A binder at this site has to grip a largely hydrophobic helical surface while accommodating the aspartate, serine and histidine side chains set along it. The target is a DUF2383 domain-containing protein from Cellvibrio, and the binder is a helical miniprotein of 70 residues. Every structure and binding effect here comes from calculation, not experiment.

Target: MFHLLSDSEVALNELLVACRESIDHYEDAINLSENPVITDSFRKIAAARKPFINKLEEEIRQLGDLPSVPDPDKETSEMIMHHVGAAFTPDYTHELLAQRIEAEENIKYIIAQAHTTQPSETCVNLLNELHAHVEQTIKLFVAATKEIN

Starting binder: SRRERLIREIVELLVELAKSDDKSSEKIAKVAIFIAEYLESSPDISEETLENLIEQLRKLKEYVEERERQ

A model of the two together, with the target as the first chain:
């Protein structure tokens, strides 16, 4: 039986890929800041986000789709240029926080798009939990940015 | 191989950048070692990506050289 992709399947896979990319970036970003409070928060956020990956994969499979993974070429290019940028910048922490806030805002936008596809009740609960996690992350980084100024 | 040449070019560009900025030279050298080891151990990264990285590093080198000329 041929399977046609629904708007929900597309949106959930975009969300999964964005979440996987964010975890990879957080784990790499630990190596790009000398501020232990900030690197500890990166570690904790990555760890807290990993369970959402499994739940998103389950929702995608139940819709009859296969979970997507990030593009390794794209991620490698991004990570290498961040490492180069950090080498030229005496305190790269401010740049990292700005980039992470922008990425978290994008995940929030993708969550909103997934809601518009009228997903199942189980999926709505998952999206709301992820949204709360992302909102907490943004608030933490906005506060951290103000403290390092 | 072509892949080995591309990785060597990336490292050479990083070394050139390290020489242009004494304050960052040690950090850039450490980054060059990290990148070389990463790319050598990651055969799934395409030659097209390596070529795009070379182009980005060349643009960065031009930017650094132009900034220092002023």
């Amino acid at each position: 039986m041929f399977h046609l992709l629904s708007d929900s399947e597309v949106a959930l896979n975009e969300l999964l890929v964005a979440c996987r990319e964010s975890i990879d970036h957080y784990e790499d970003a630990i190596n790009l800041s000398e501020n232990p409070v900030i690197t500890d928060s990166f570690r904790k956020i990555a760890a807290a986000r990993k369970p959402f990956i499994n739940k998103l994969e389950e929702e995608i499979r139940q819709l009859g789709d296969l979970p997507s993974v990030p593009d390794p070429d794209k991620e490698t290019s991004e990570m290498i240029m961040h490492h180069v940028g950090a080498a030229f910048t005496p305190d790269y922490t401010h740049e990292l926080l700005a980039q992470r806030i922008e990425a978290e805002e994008n995940i929030k936008y993708i969550i909103a798009q997934a809601h518009t596809t009228q997903p199942s009740e189980t999926c709505v609960n998952l999206l709301n939990e992820l949204h709360a996690h992302v909102e907490q992350t943004i608030k933490l980084f906005v506060a951290a940015t103000k403290e390092i100024n | 191989s072509r892949r080995e040449r591309l990785i060597r070019e990336i490292v050479e560009l990083l070394v050139e950048l390290a020489k242009s900025d004494d304050k960052s030279s040690e950090k850039i050298a450490k980054v060059a070692i990290f990148i070389a080891e990463y790319l050598e151990s990651s055969p799934d990264i395409s030659e097209e990506t390596l070529e795009n990285l070379i182009e980005q590093l060349r643009k960065l080198k031009e930017y650094v050289e132009e900034r220092e000329r002023q």

The binder's second and third helices lie along the target from Pro72 to Phe88. Mutated residues always belong to the binder, and the partners they touch to the target. Each mutant is made from, and compared with, the baseline, the best design so far.

We begin with Ser24 to Arg and Leu53 to His. The serine hydrogen-bonds to the backbone of target Ala87, and the leucine rests on Ser77, Ile80 and Met81. Predicted affinity is far lower. The model cannot place this mutant reliably, so there are no new contacts to interpret.

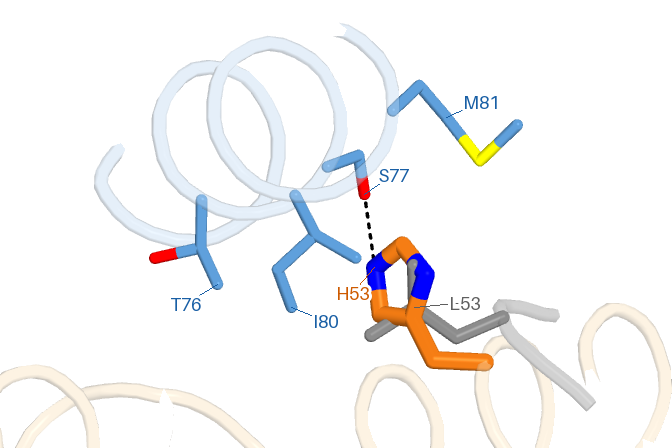
Leu53 to His near target Thr76, Ser77, Ile80 and Met81, with the old side chain gray, the new one orange and the target's residues blue. Only one of the repeated predictions is pictured each time, with dashes for its possible hydrogen bonds; the description keeps to bonds found in a majority of the models.

The next mutant combines Lys27 to Leu, Ile28 to Glu, Ile45 to Leu and Thr49 to Arg. The original residues meet, respectively, target Ala87, Phe88, Pro72 with Thr76, and Asp73, the last through a hydrogen bond. The calculation disfavors the set, and its placement is uncertain. A carboxylate facing the Phe88 ring is one plausible cost.

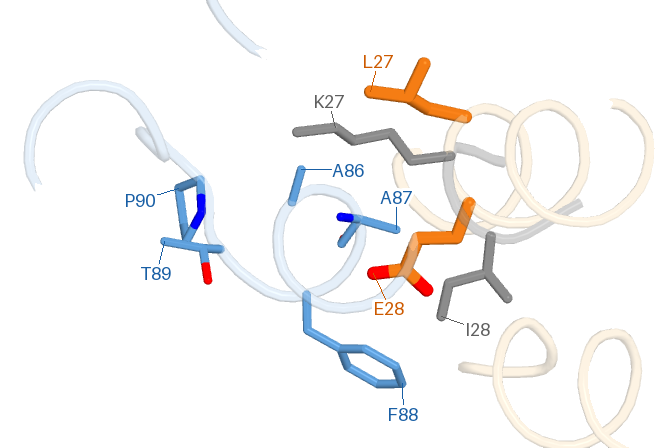
Ile28 to Glu and Lys27 to Leu, overlaid on the earlier pose near target Ala87 and Phe88.

Leu53 to His returns, now with Val31 to Ala, which shortens a side chain lying against target His83 and Val84. By the model, this mutant is much less likely to bind, and it has no dependable pose. Leu53 to His is shared with the first mutant, but neither isolates it.

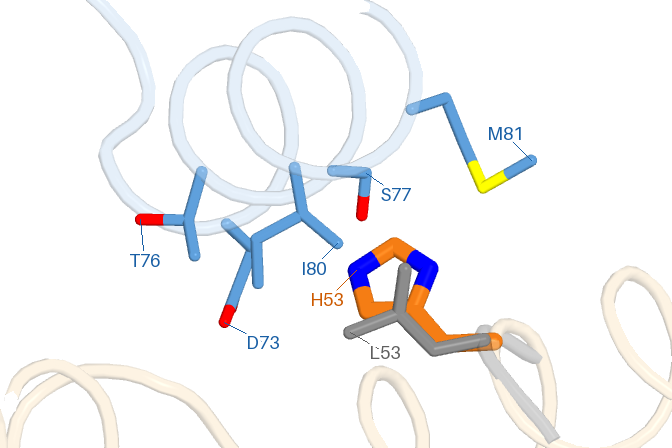
Leu53 to His, overlaid on the earlier pose beside target Ser77, Ile80 and Met81.

Val31 to Tyr enlarges that same side chain, while Tyr38 to Leu removes a ring resting on target Thr76. Predicted affinity decreases sharply. No convincing complex emerges; a tyrosine may simply be too large for the space beside His83 and Val84.

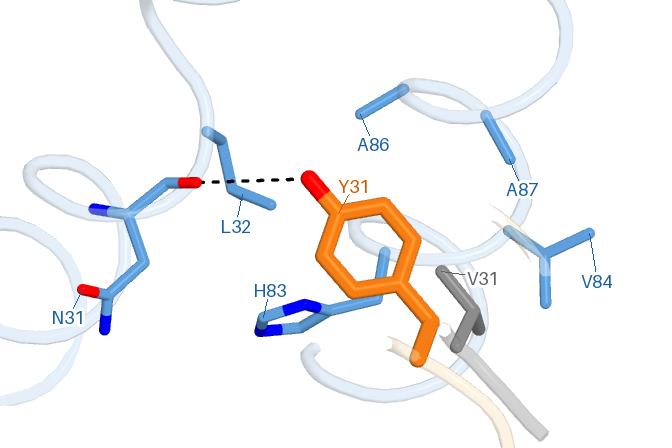
Val31 to Tyr among target His83, Val84 and Ala87.

Val31 to Gly strips the side chain away altogether, and comes with Leu39 to Arg, at a contact with target Ile80. The pair is strongly disfavored by the calculation, which leaves the docking unresolved. Glycine could loosen the binder's helix, and arginine would bring charge to a hydrophobic contact.

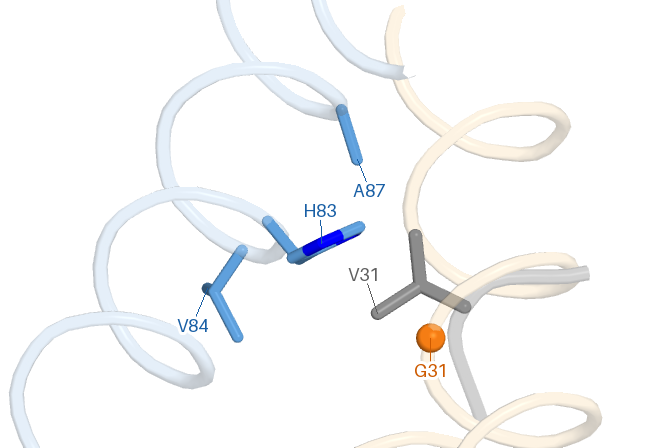
Val31 to Gly, overlaid on the earlier pose near target His83, Val84 and Ala87.

Ile35 to Phe changes another partner of target Ile80, alongside Asp44 to Glu in a loop that only grazes Pro72 and Asp73. Together they are expected to reduce affinity greatly. Again the pose is unreliable, though crowding by the phenyl ring is a reasonable guess.

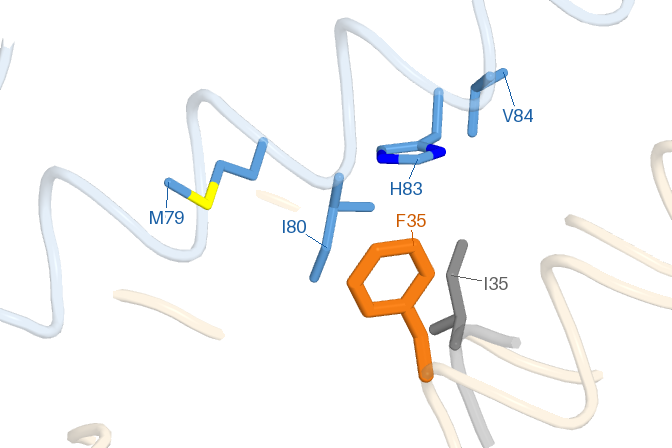
Ile35 to Phe beside target Met79, Ile80, His83 and Val84.

Tyr38 to Leu, at the Thr76 contact, is now paired with Asp44 to Glu, near Pro72. Predicted affinity increases, and this becomes the baseline. Leu38 reaches target Ile80 as well as Thr76, and the longer Glu44 settles against Pro72. Both plausibly improve packing, which casts suspicion on their earlier companions, Tyr31 and Phe35.

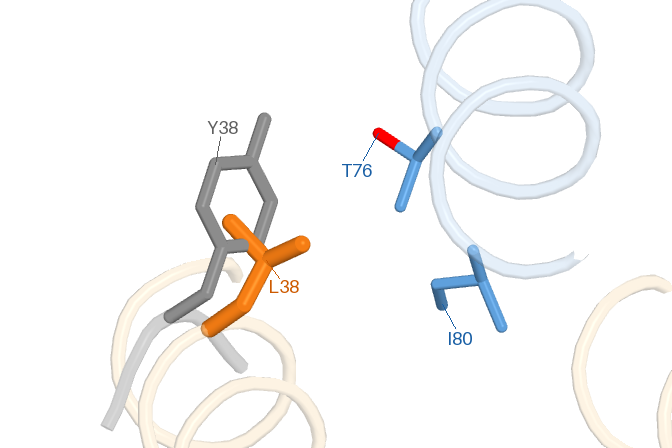
Tyr38 to Leu against target Thr76 and Ile80.

Ile28 to Val trims a contact with target Phe88, and Leu60 to Thr replaces a residue that, in this baseline, just brushes Val84. Predicted affinity is essentially unchanged, so the baseline stays. Val28 still meets Phe88 and Thr60 skims Met81, although the Ser24 hydrogen bond disappears. A smaller branched hydrophobe seems adequate at position 28.

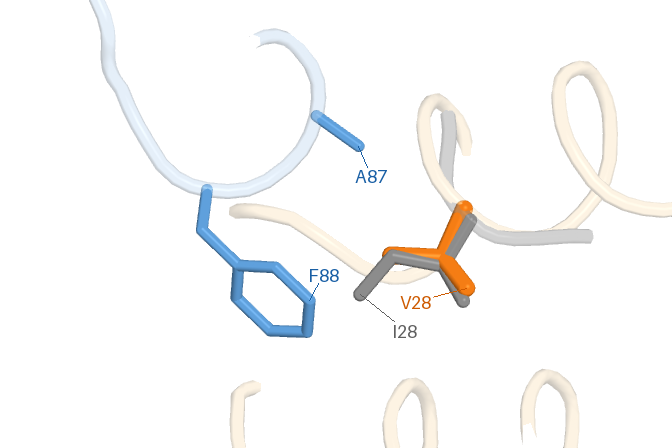
Ile28 to Val next to target Ala87 and Phe88.

Next come Ser24 to Arg, at the hydrogen bond to target Ala87, and Val31 to Ala, opposite His83 and Val84. The calculation favors this mutant, and both mutations are carried forward. Arg24 lies against Phe88 and hydrogen-bonds to its backbone, while Ala31 only lightly touches His83 and Ala87. The arginine's reach may supply the gain, though the two are not tested separately.

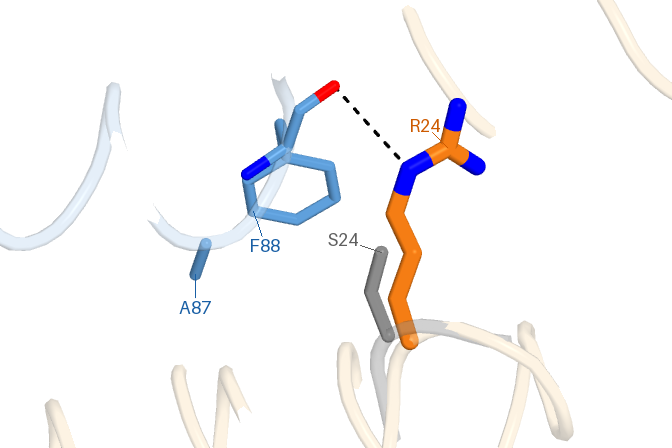
Ser24 to Arg beside target Ala87 and Phe88.

Phe34 to Leu and Ile35 to Thr shrink the side chains on target His83 and Ile80, respectively. The mutant is less likely to bind, by the model. Both contacts persist and Ala31 gains one with His83, but Leu38 loses Thr76 and Ile80, and Arg24 its hydrogen bond. Smaller residues in the middle of the helix may alter how its ends sit.

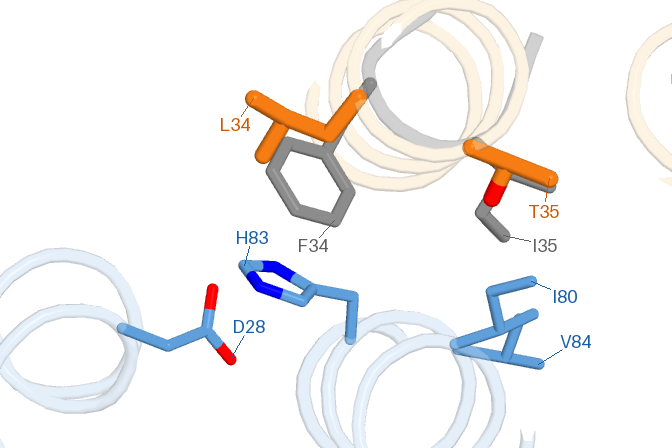
Phe34 to Leu and Ile35 to Thr near target Ile80, His83 and Val84.

Another mutant carries Asp22 to Lys, Ile45 to Val, Ser46 to Thr and Leu53 to His. Asp22 has no lasting partner, Ile45 touches target Pro72 and Thr76, Ser46 hydrogen-bonds to Asp73, and Leu53 covers Ser77, Ile80 and Met81. Predicted affinity is higher, and all four enter the baseline.

His53 gives up Met81 but hydrogen-bonds to Ser77, apparently suiting that partly polar patch. Thr46 keeps the side-chain and backbone bonds to Asp73 and adds packing, Val45 retains only Thr76, and Lys22 stays free. Elsewhere, binder Ala31 and Ile35 engage His83 and Leu38 trades Ile80 for Met79, while Leu17 leaves Phe88 and Arg24 loses its hydrogen bond. Since His53 also appeared in two strongly disfavored mutants, its value probably depends on the surrounding sequence.

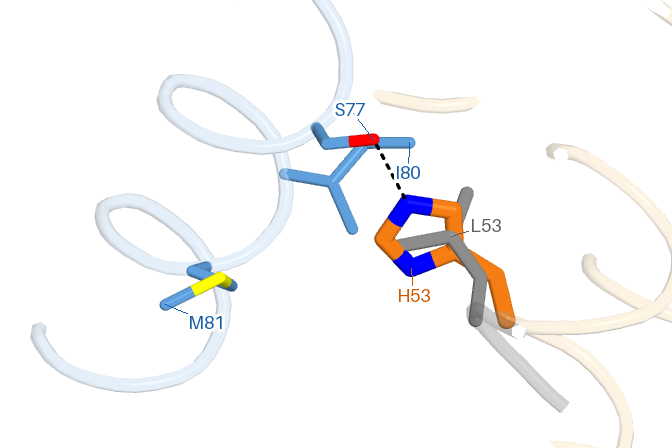
Leu53 to His against target Ser77, Ile80 and Met81.

Lys27 to Met, Phe34 to Trp, Leu38 to Tyr and Glu44 to Gln alter the contacts with, in order, target Ala87, His83, Thr76 with Met79, and Pro72. Predicted affinity decreases steeply. Yet all those contacts survive, and Trp34 adds Met79, so they do not explain the drop.

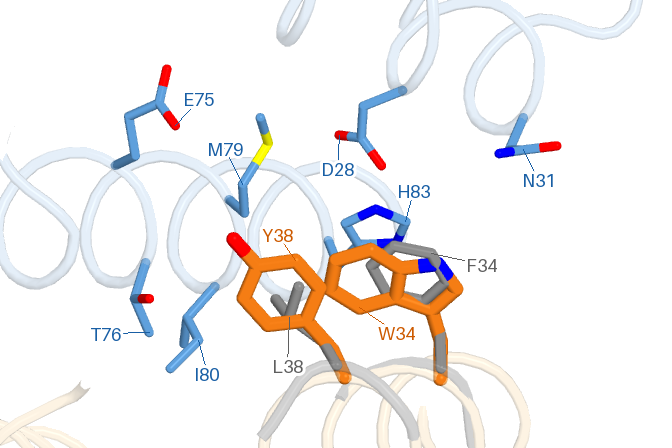
Leu38 to Tyr and Phe34 to Trp near target Thr76, Met79, Ile80 and His83.

Ile35 to His changes the residue bridging target Ile80 and His83, and Thr49 to Leu removes a hydroxyl bonded to Asp73. These mutations are expected to reduce affinity markedly. No trustworthy pose results. Each is a likely mismatch: a polar ring at a hydrophobic contact, and a hydrocarbon beside a carboxylate.

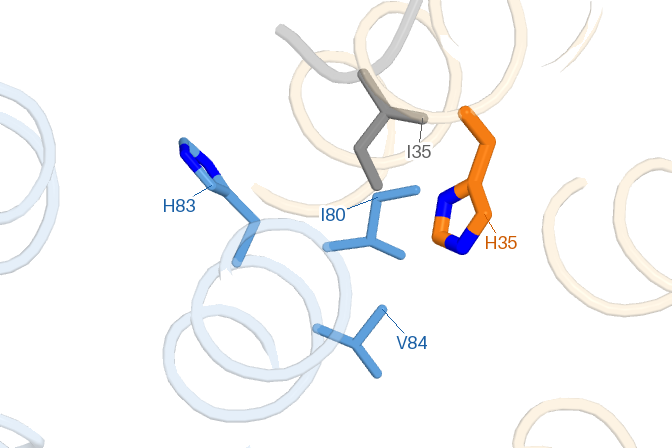
Ile35 to His beside target Ile80, His83 and Val84.

Phe34 to Asn takes the ring off target His83, while Thr49 to Arg puts a positive charge at the Asp73 contact. The calculation heavily disfavors this mutant and cannot settle its position. Arginine might seem a natural partner for aspartate, but a short hydroxyl side chain may fit better, and the lost ring could equally be responsible.

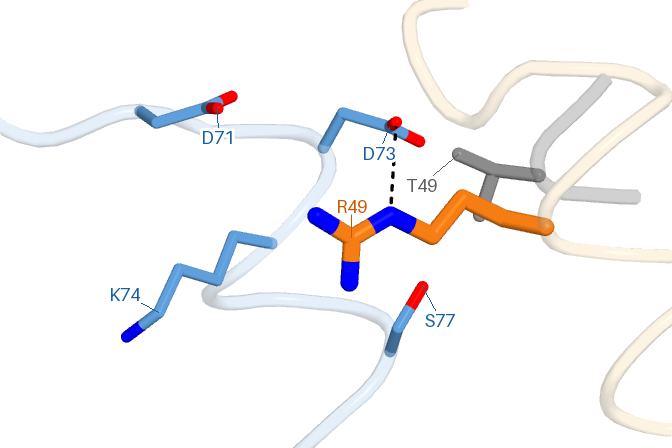
Thr49 to Arg near target Asp71, Asp73, Lys74 and Ser77.

Val45 to Ile and His53 to Leu restore two starting residues, at the Thr76 contact and the Ser77 hydrogen bond. Predicted affinity is lower. Contacts with target Pro72 and Met81 return, as do the Arg24 hydrogen bond and Leu38's hold on Ile80. However, the Ser77 bond goes, Ala31 and Ile35 release His83, and Leu38 leaves Met79. This suggests that Val45, His53 or both contributed to the earlier gain.

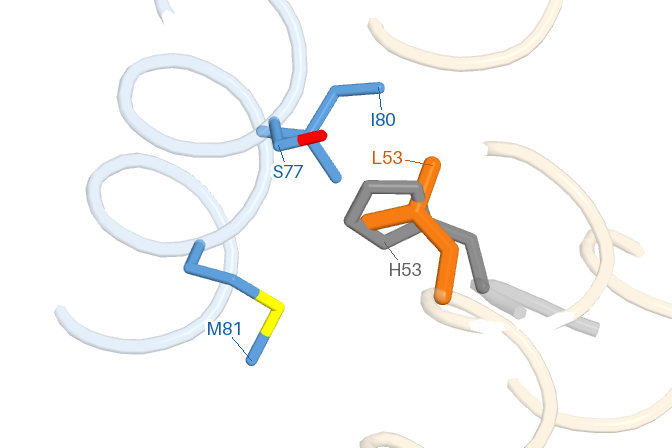
His53 to Leu against target Ser77, Ile80 and Met81.

With Ile28 to Asp and Ala31 to Tyr, the side chains facing target Phe88 and His83 change together. Binding becomes far less likely, by the model, and no clear pose is found. Both echo earlier suspects: an acid against an aromatic ring, and bulk where there seems to be little room.

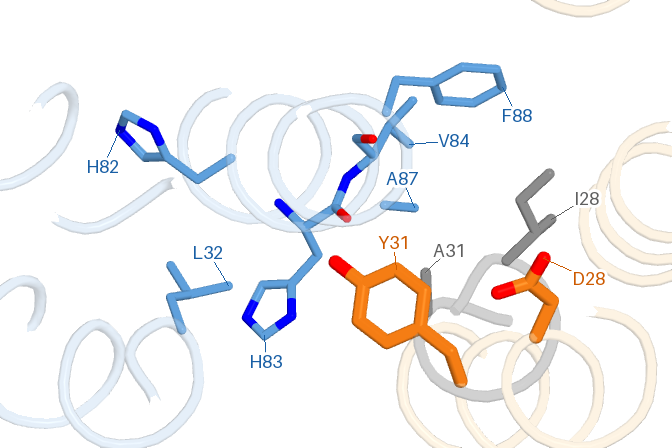
Ala31 to Tyr and Ile28 to Asp, overlaid on the earlier pose near target His83, Val84, Ala87 and Phe88.

Leu14 to Ile, Ala31 to Leu, Leu38 to Met and Leu60 to Met are all hydrophobic exchanges. Leu14 grazes target Val84, Ala31 meets His83, Leu38 lies on Thr76 and Met79, and Leu60 now touches Phe88. Predicted affinity is much lower. The binder docks differently: Met38 moves to Asp73, Thr76 and Ser77, Met60 to Val84 and Gly85, Ile14 skims Met81, and Leu31 has no steady partner. Added bulk at position 31 may be what displaces it.

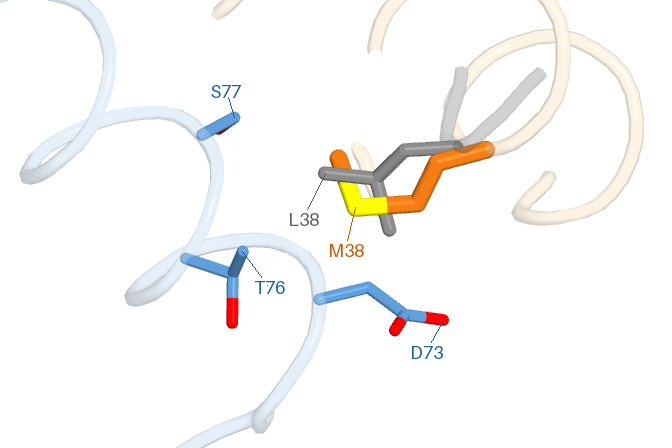
Leu38 to Met near target Asp73, Thr76 and Ser77, with the old binder overlaid on the new pose.

The best design is therefore the baseline carrying Lys22, Arg24, Ala31, Leu38, Glu44, Val45, Thr46 and His53. Its interface is modelled with confidence, and its predicted affinity is far higher than at the start.

Final binder: SRRERLIREIVELLVELAKSDKKRSEKIAKAAIFIAELLESSPEVTEETLENHIEQLRKLKEYVEERERQ

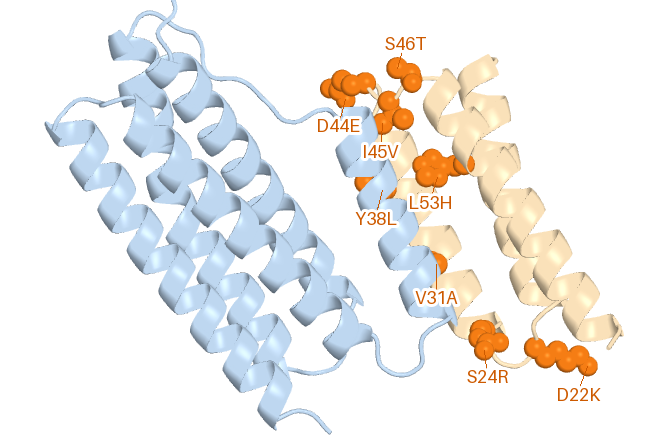
The whole final complex, with the target pale blue, the binder pale orange and the side chains that differ from the start as orange spheres.

The predictions favor a close-fitting hydrophobic strip with a few well-placed polar groups. Around target Phe88, the binder offers Arg24, Leu60, Val64 and an isoleucine or valine at position 28, with Lys27 on neighboring Ala87. Along His83, Ile80, Met79 and Thr76, the preferred set is a small alanine at 31, phenylalanine at 34, isoleucine at 35 and leucine at 38. At the polar end, Thr46 and Thr49 hydrogen-bond to target Asp73, and His53 to Ser77 once the surrounding sequence suits it, while Glu44 and Val45 cover Pro72 and Thr76.

Because mutations always came in groups, the warnings are inferences. The predictions argue against acids at binder position 28, large residues or glycine at 31, rings or polar groups at 35, giving up the phenylalanine at 34, and replacing the hydroxyl at 49 with a longer charged or greasy side chain.